# Substitutions in an antibody against Immunity protein 53

The starting design was an antibody Fv that sat across helices, strands and loops of Immunity protein 53 from Streptosporangiaceae.

Target: MLQDRRRDAIRMLDESDRPHLYWHGVDDDGHVWLFETVIDDGGEYWPVRHAELGSDGLARRYSWSHLEDEHGFLAEGPIYPDDFGLNSLTAEEFGTLWDALSQ

Starting design: VH: QVQLQESGPGLVKPSETLSLTCAVSGHSISSGYFWGWIRQPPGRGLEWIGSIYRGGRTSTNPSLKSRATISVDTSKNQFSLKLNSVTAADTAVYYCARRKFPKPRLAYWGQGTLVTVSS VL: DIQLTQSPSFLSASVGDRVTIICRASQGGLATVAWYQQKPGKAPKLLIYASSRLQSGVPSRFSGSGSGTEFTLTISSLQPEDFATYYCQQSAKGLFTFGQGTKVEIK

Folding the sequences together gives this model.
Amino acid sequence: MLQDRRRDAIRMLDESDRPHLYWHGVDDDGHVWLFETVIDDGGEYWPVRHAELGSDGLARRYSWSHLEDEHGFLAEGPIYPDDFGLNSLTAEEFGTLWDALSQ
Amino acid sequence: QVQLQESGPGLVKPSETLSLTCAVSGHSISSGYFWGWIRQPPGRGLEWIGSIYRGGRTSTNPSLKSRATISVDTSKNQFSLKLNSVTAADTAVYYCARRKFPKPRLAYWGQGTLVTVSS
Amino acid sequence: DIQLTQSPSFLSASVGDRVTIICRASQGGLATVAWYQQKPGKAPKLLIYASSRLQSGVPSRFSGSGSGTEFTLTISSLQPEDFATYYCQQSAKGLFTFGQGTKVEIK
Repeated sequence: MLQDRRRDAIRMLDESDRPHLYWHGVDDDGHVWLFETVIDDGGEYWPVRHAELGSDGLARRYSWSHLEDEHGFLAEGPIYPDDFGLNSLTAEEFGTLWDALSQ
Repeated sequence: QVQLQESGPGLVKPSETLSLTCAVSGHSISSGYFWGWIRQPPGRGLEWIGSIYRGGRTSTNPSLKSRATISVDTSKNQFSLKLNSVTAADTAVYYCARRKFPKPRLAYWGQGTLVTVSS
Repeated sequence: DIQLTQSPSFLSASVGDRVTIICRASQGGLATVAWYQQKPGKAPKLLIYASSRLQSGVPSRFSGSGSGTEFTLTISSLQPEDFATYYCQQSAKGLFTFGQGTKVEIK
């Protein structure tokens, strides 16, 4: 029930006609991050998909159809790309990287 | 490993500026973290003051935005809070804290420092 | 503009009791909550994040649940060290918002 509500809310945002923006960056631990975000009415960037490549070399992907697994879960709050030093991607660039991490 | 320590005067006179510094050890402040201030009046709840990302966005509680300034000194590995025009209502324990990207939670807190506003 | 309201603000309980604290957000959405425990004279300690996930080193008697506008913290069997004040917290619009707190005292 509670996971169904979160799934439905993220899916509705993902399937809306709001702009989708795509981001890429590396954190202080060398962890690689990819985000697909949708802008809400308040100007916040909400993750609808994200992927990460950890120092263990394993890729993990999350979306409304795969919210969580034994390794993690879809990012839980809005992100601020400029504050985190994320670089923008095109939808095509994101899609290529996303598909390369499918396994 | 990361440690946060607040410092500053324990007593501030009304109408003056409250100034606090948080020293960060065990980690660089110039990393991709948010550095925040929270306060707690005696016997009361927690109130978010604001945060800063090194070289980027600040976020400040709207109720304090006209009086509060948060800044970073990367050369000293410190961040600071200035709160102007204080009154007795600003008496509180002040905490500094760190938030790790992209997580919206506060896992690392300083021990807190009491600031009393009194004549 | 998000407000978090905790229920109850105060409760009296005995060791071994099951305790439930509710956090209600004024607006629903995708945001999750974190829960903190604070003992007198100490900084808050993170217990639960992402509404339901246990922070490392926190005893398994603590659990969290909820989404949208209503979130709960549950202590399955209250221990003497659990008498404290508990806060929920949410991040939205670049701001951290705390509930007013729930003080759990010995009966």

Numbering runs sequentially along each chain. Antibody residues are marked heavy or light, and unmarked residues belong to the target.

Heavy F101, in CDR-H3, lay against a hydrophobic patch of W33, F35, F84 and L86. Around it, basic side chains paired with D29, E68, E76 and D83, while light Y49 and light A50 rested on F73.

All structures and binding effects here are computed estimates, untested by experiment. Each design was built on the current lead, the best so far.

## Design 1: heavy R57V, light R53I

Heavy R57 had formed a salt bridge with D83, and light R53 another with E68. With both replaced, predicted binding went down. No reliable pose emerged, but valine and isoleucine cannot pair with acids, a likely cost.

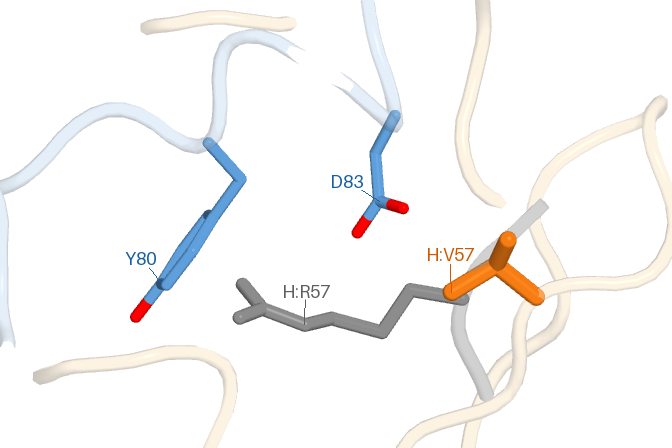
Heavy R57V laid onto the earlier pose near target Y80 and D83, with the old side chain gray, the new orange and the target blue. Only one of the repeated predictions is pictured each time, with dashes for its possible hydrogen bonds; the text follows the consensus of the predictions, so the two can differ.

## Design 2: heavy S31G, light L30A, light G94H

Heavy S31 had grazed D28, light L30 had touched A9, I10 and W46, and the light G94 backbone had hydrogen-bonded to Y80. Given these substitutions, expected binding was diminished. The pose was uncertain, though shortening the leucine may have sacrificed hydrophobic contact.

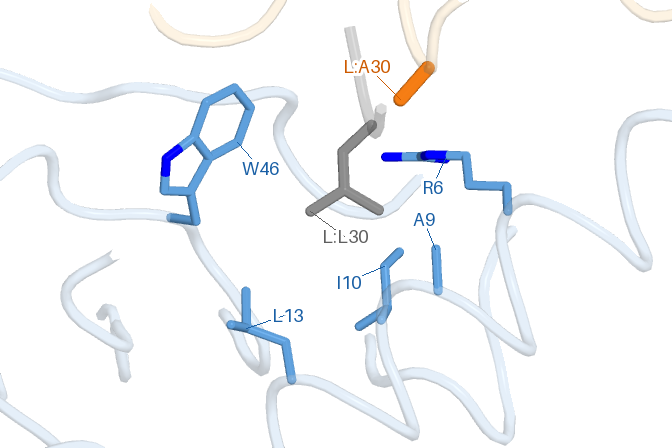
Light L30A near target A9, I10 and W46.

## Design 3: heavy Y53V, heavy R57P, light A50G

Both heavy residues, in CDR-H2, had contacted D83, and light A50 had met F73. These changes undermined the modeled interaction and left no trustworthy pose. Smaller side chains, a missing charge or proline's backbone restriction could each have contributed.

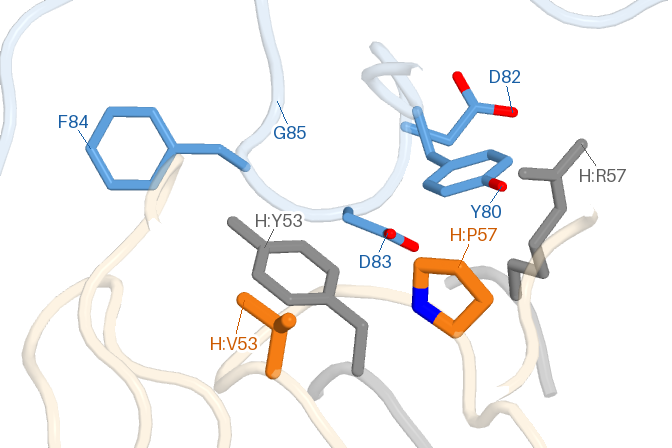
Heavy R57P and Y53V near target D83 and F84.

## Design 4: heavy F34Y, Y53L and F101R

All three original rings had leaned on F84. The variant was predicted to perform worse than the current lead. It could not be placed reliably, but arginine seemed a poor match for the hydrophobic patch.

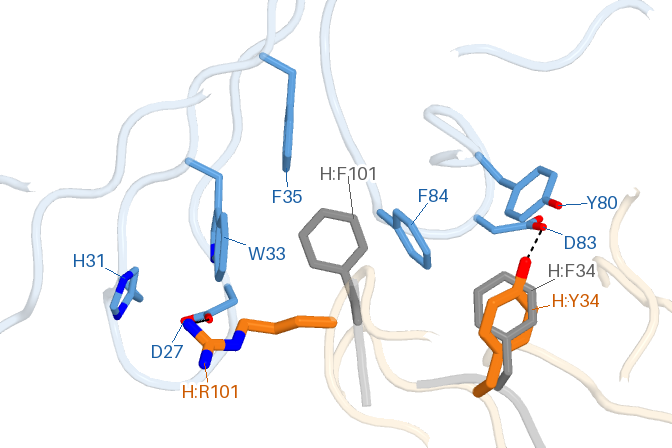
Heavy F101R and F34Y near target W33, F35 and F84.

## Design 5: light A92N

Light A92, in CDR-L3, had only brushed E44 and Y80. With asparagine there, predicted binding fell. No dependable pose was available to explain why.

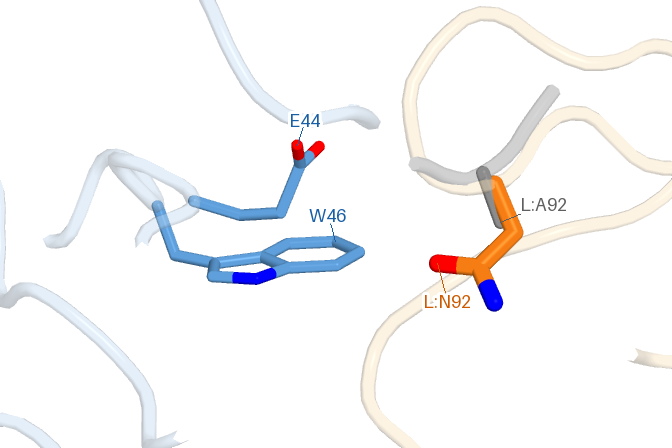
Light A92N near target E44 and W46.

## Design 6: light G94R

Light G94 had held Y80 through a backbone hydrogen bond. Given arginine, expected binding improved, and this design replaced the start as the current lead. Arginine kept the bond, lay against Y80 and formed a salt bridge with D83. Its reach and charge probably helped, although light L30 lost touch with I10.

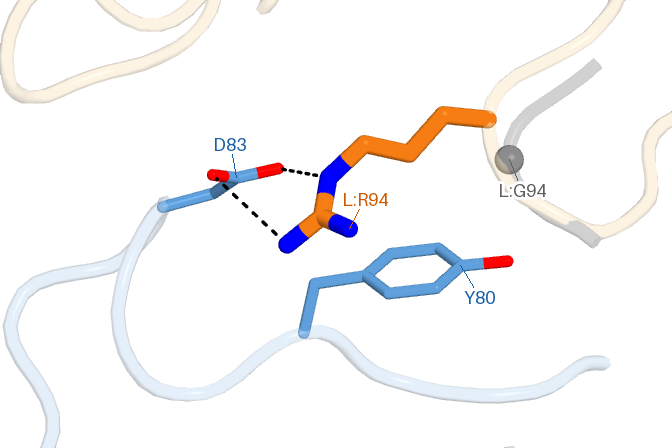
Light G94R near target Y80 and D83.

## Design 7: heavy K103R

Heavy K103, in CDR-H3, had scarcely reached E76. The substitution greatly reinforced the modeled interaction and was kept. Arginine formed a salt bridge with E76, packed against it and F73, and hydrogen-bonded to the F73 backbone. Since the charge was unchanged, the gain likely came from the broad guanidinium group, which can engage several partners at once.

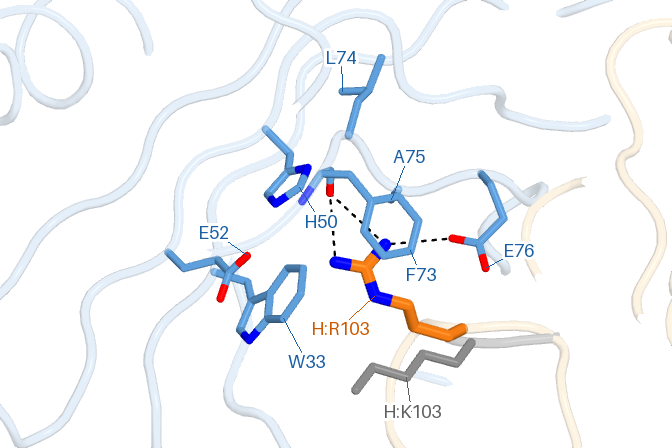
Heavy K103R near target F73 and E76.

## Design 8: light S51Y, S91F and K93M

Light S51 had lacked a steady contact, light S91 had skimmed P78, and the light K93 backbone had bonded to E44 and Y80. The variant was predicted to outperform the current lead and replaced it. Tyrosine reached L2, phenylalanine covered P78 and Y80, and methionine kept the backbone bonds. Added packing plausibly helped, though no substitution was tested alone.

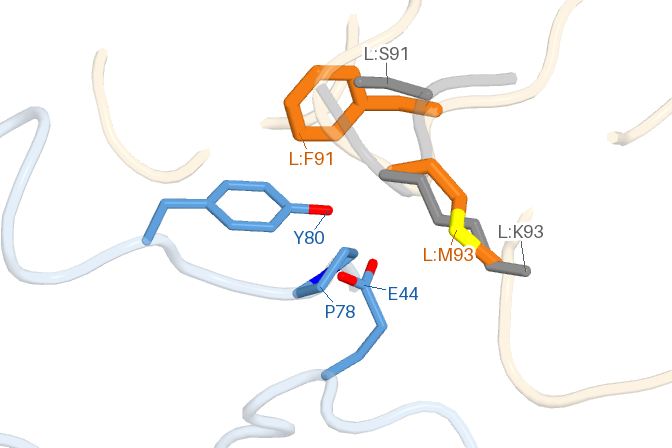
Light K93M and S91F near target E44, P78 and Y80.

## Design 9: heavy G32N, heavy R57K, light M93K

Heavy G32 had grazed D27, D29 and F84, heavy R57 had engaged D83 and the D82 backbone, and light M93 had bonded to E44 and Y80. With these substitutions, predicted binding dropped. Light K93 kept those backbone bonds, but both new heavy residues made only glancing contact. Losing arginine's hold may have mattered.

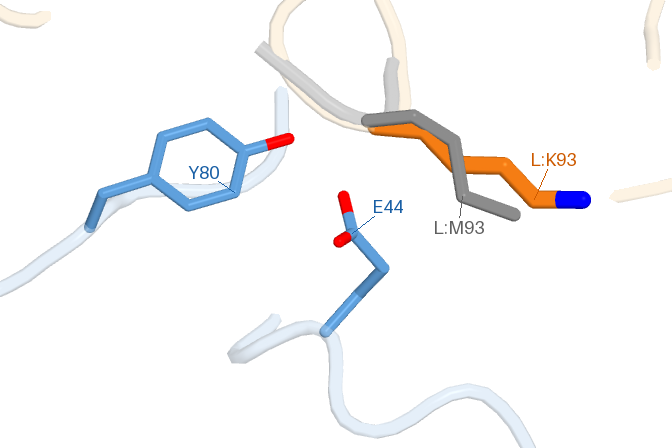
Light M93K near target E44 and Y80.

## Design 10: heavy Y33M, light Y51S

Heavy Y33, in CDR-H1, had no steady partner at this stage, while light Y51 had touched L2. Given both substitutions, expected binding improved, and both were carried forward. Methionine settled against D27, D28 and F84, with a backbone bond to D28, which heavy H27 also engaged. The restored serine gave up L2, suggesting that this contact was dispensable.

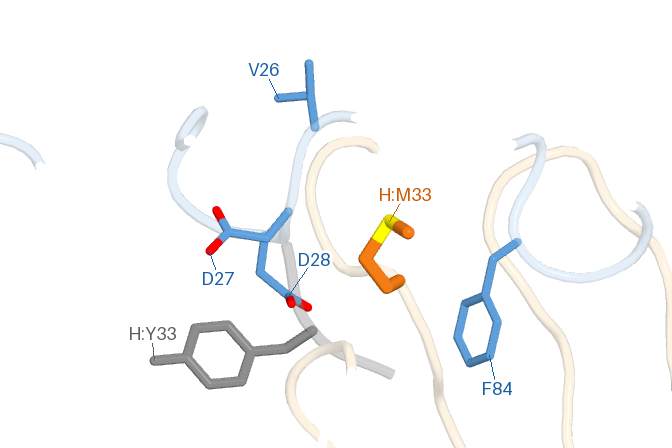
Heavy Y33M near target D27, D28 and F84.

## Design 11: heavy R99Y and F101E

Heavy R99 had rested on F84, and heavy F101 had spanned the hydrophobic patch. The pair of substitutions weakened the modeled interaction. Tyrosine found no stable partner, while glutamate kept only F84 and sat near D83. Lost packing and charge repulsion were likely causes.

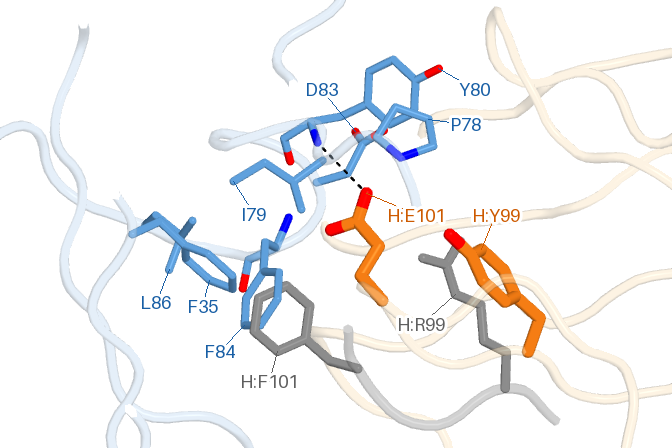
Heavy F101E and R99Y near target F35, D83 and F84.

## Design 12: light S52N

Light S52, in CDR-L2, had lightly touched L2. The variant was predicted to perform on par with the current lead and was not adopted. Asparagine made no lasting contact, consistent with a peripheral position.

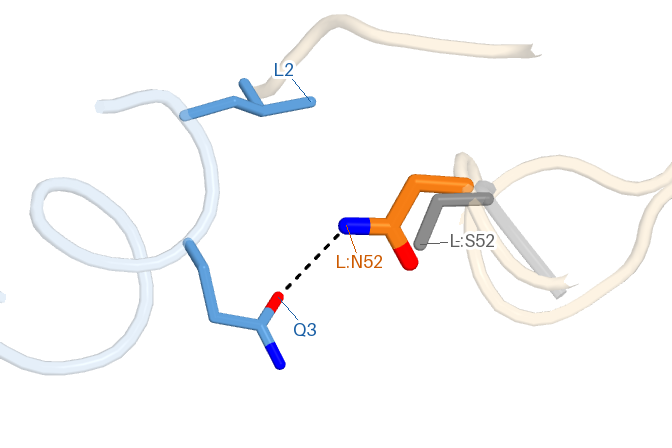
Light S52N near target L2 and Q3.

## Design 13: heavy Y53M, light T32G

Heavy Y53 had lain against D83 and F84, and light T32 against R6 and E76. With both replaced, predicted binding declined. Methionine retained its neighbors, but glycine lost both, and nearby light L30 released R6 and A9. A looser CDR-L1 was one possible reason.

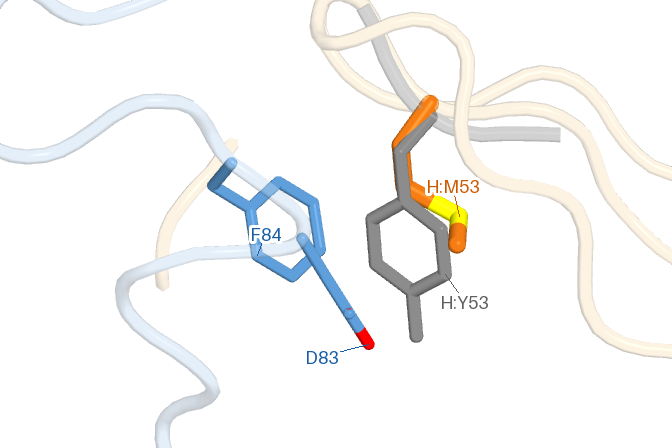
Heavy Y53M near target D83 and F84.

## Design 14: heavy Y53F, heavy P104L, light A50V

Heavy Y53 had contacted D83 and F84, heavy P104 had met E76, and light A50 had met F73. Given these substitutions, expected binding was reduced. Those contacts survived, with leucine adding G77 and valine E76, but heavy F101 lost W33 and heavy R99 lost F84. Extra bulk or the loss of proline may have shifted CDR-H3.

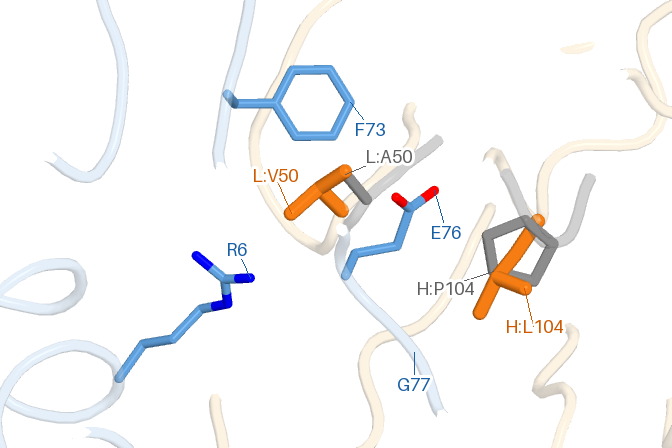
Light A50V and heavy P104L near target F73, E76 and G77.

## Design 15: light S52I

Light S52 had made only faint contact with L2. Isoleucine left the modeled interaction essentially undisturbed and was not kept. It did pack against L2, but that contact apparently offered little.

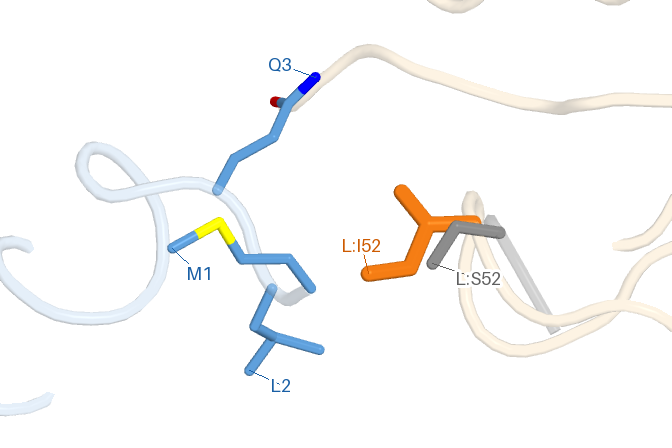
Light S52I near target M1, L2 and Q3.

## Design 16: heavy R54D, heavy F101K, light Y49M

Heavy R54 had bonded to the V26 backbone, heavy F101 had covered the hydrophobic patch, and light Y49, in the framework, had touched F73. The variant was predicted to fare worse than the current lead. Aspartate made a backbone bond with D83 and methionine kept F73, but lysine left the patch, contacting V26 and D27. Heavy M33 also lost contacts. Uncovering the patch probably contributed.

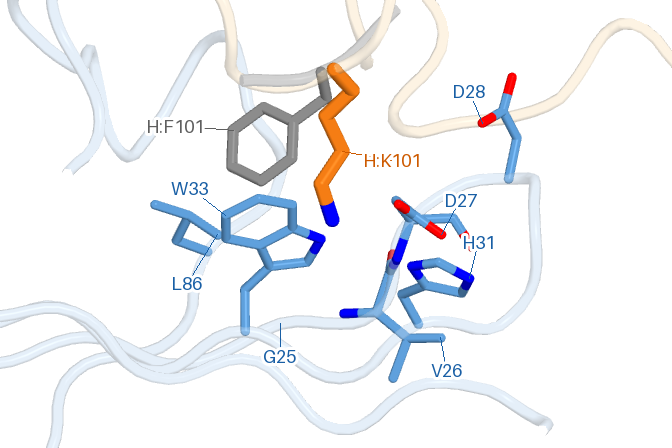
Heavy F101K near target V26, D27 and W33.

## Design 17: heavy R103V

Heavy R103 had paired with E76 and bonded to the F73 backbone. With valine there, predicted binding went down. Valine still packed against F73 but made neither polar interaction, suggesting that packing alone was insufficient.

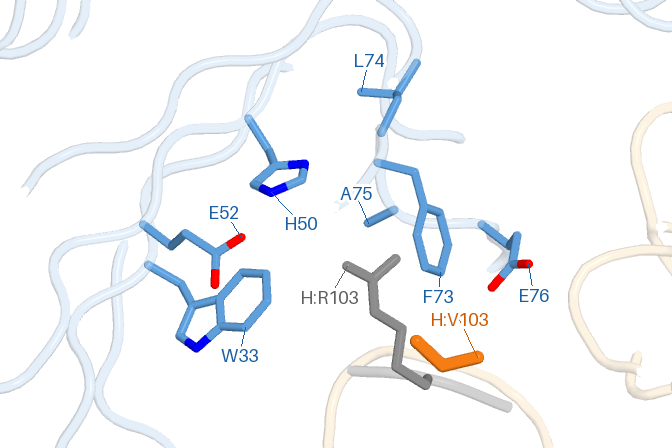
Heavy R103V near target F73 and E76.

## The resulting antibody

Design 10 was the best overall, with far better predicted binding than the start and a confidently modeled interface. It carried heavy Y33M and K103R, and light S91F, K93M and G94R.

Final design: VH: QVQLQESGPGLVKPSETLSLTCAVSGHSISSGMFWGWIRQPPGRGLEWIGSIYRGGRTSTNPSLKSRATISVDTSKNQFSLKLNSVTAADTAVYYCARRKFPRPRLAYWGQGTLVTVSS VL: DIQLTQSPSFLSASVGDRVTIICRASQGGLATVAWYQQKPGKAPKLLIYASSRLQSGVPSRFSGSGSGTEFTLTISSLQPEDFATYYCQQFAMRLFTFGQGTKVEIK

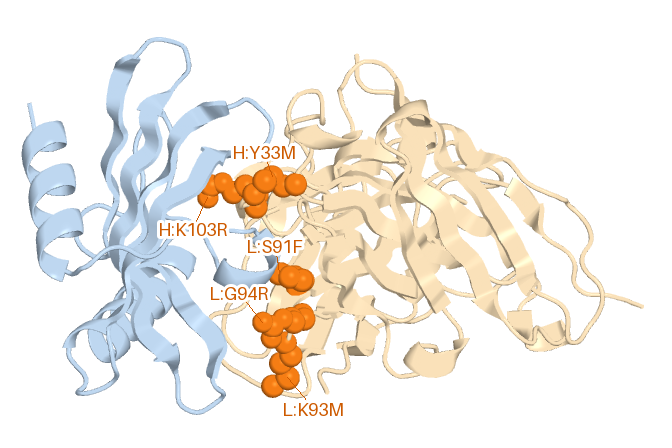
The final complex, with the target pale blue, the antibody pale orange and side chains differing from the start as orange spheres.

## What this target wants from a binder

The predictions favored a hydrophobic center ringed by positive charge. Phenylalanine at heavy 101 covered W33, F35, F84 and L86. The clearest evidence, from single substitutions, supported arginine at heavy 103, facing F73 and E76, and at light 94, facing Y80 and D83.

Combined substitutions gave less direct support to methionine at heavy 33, an aromatic ring at light 91, and retaining heavy Y53, heavy R57, light L30, light T32 and light R53. Light 93 bonded through its backbone, leaving its side-chain preference unclear, and light 52 made little difference.

The predictions disfavored asparagine at light 92, valine at heavy 103, and designs that put charge at heavy 101, trimmed the CDR-L1 contact residues or removed arginines facing the target's acids.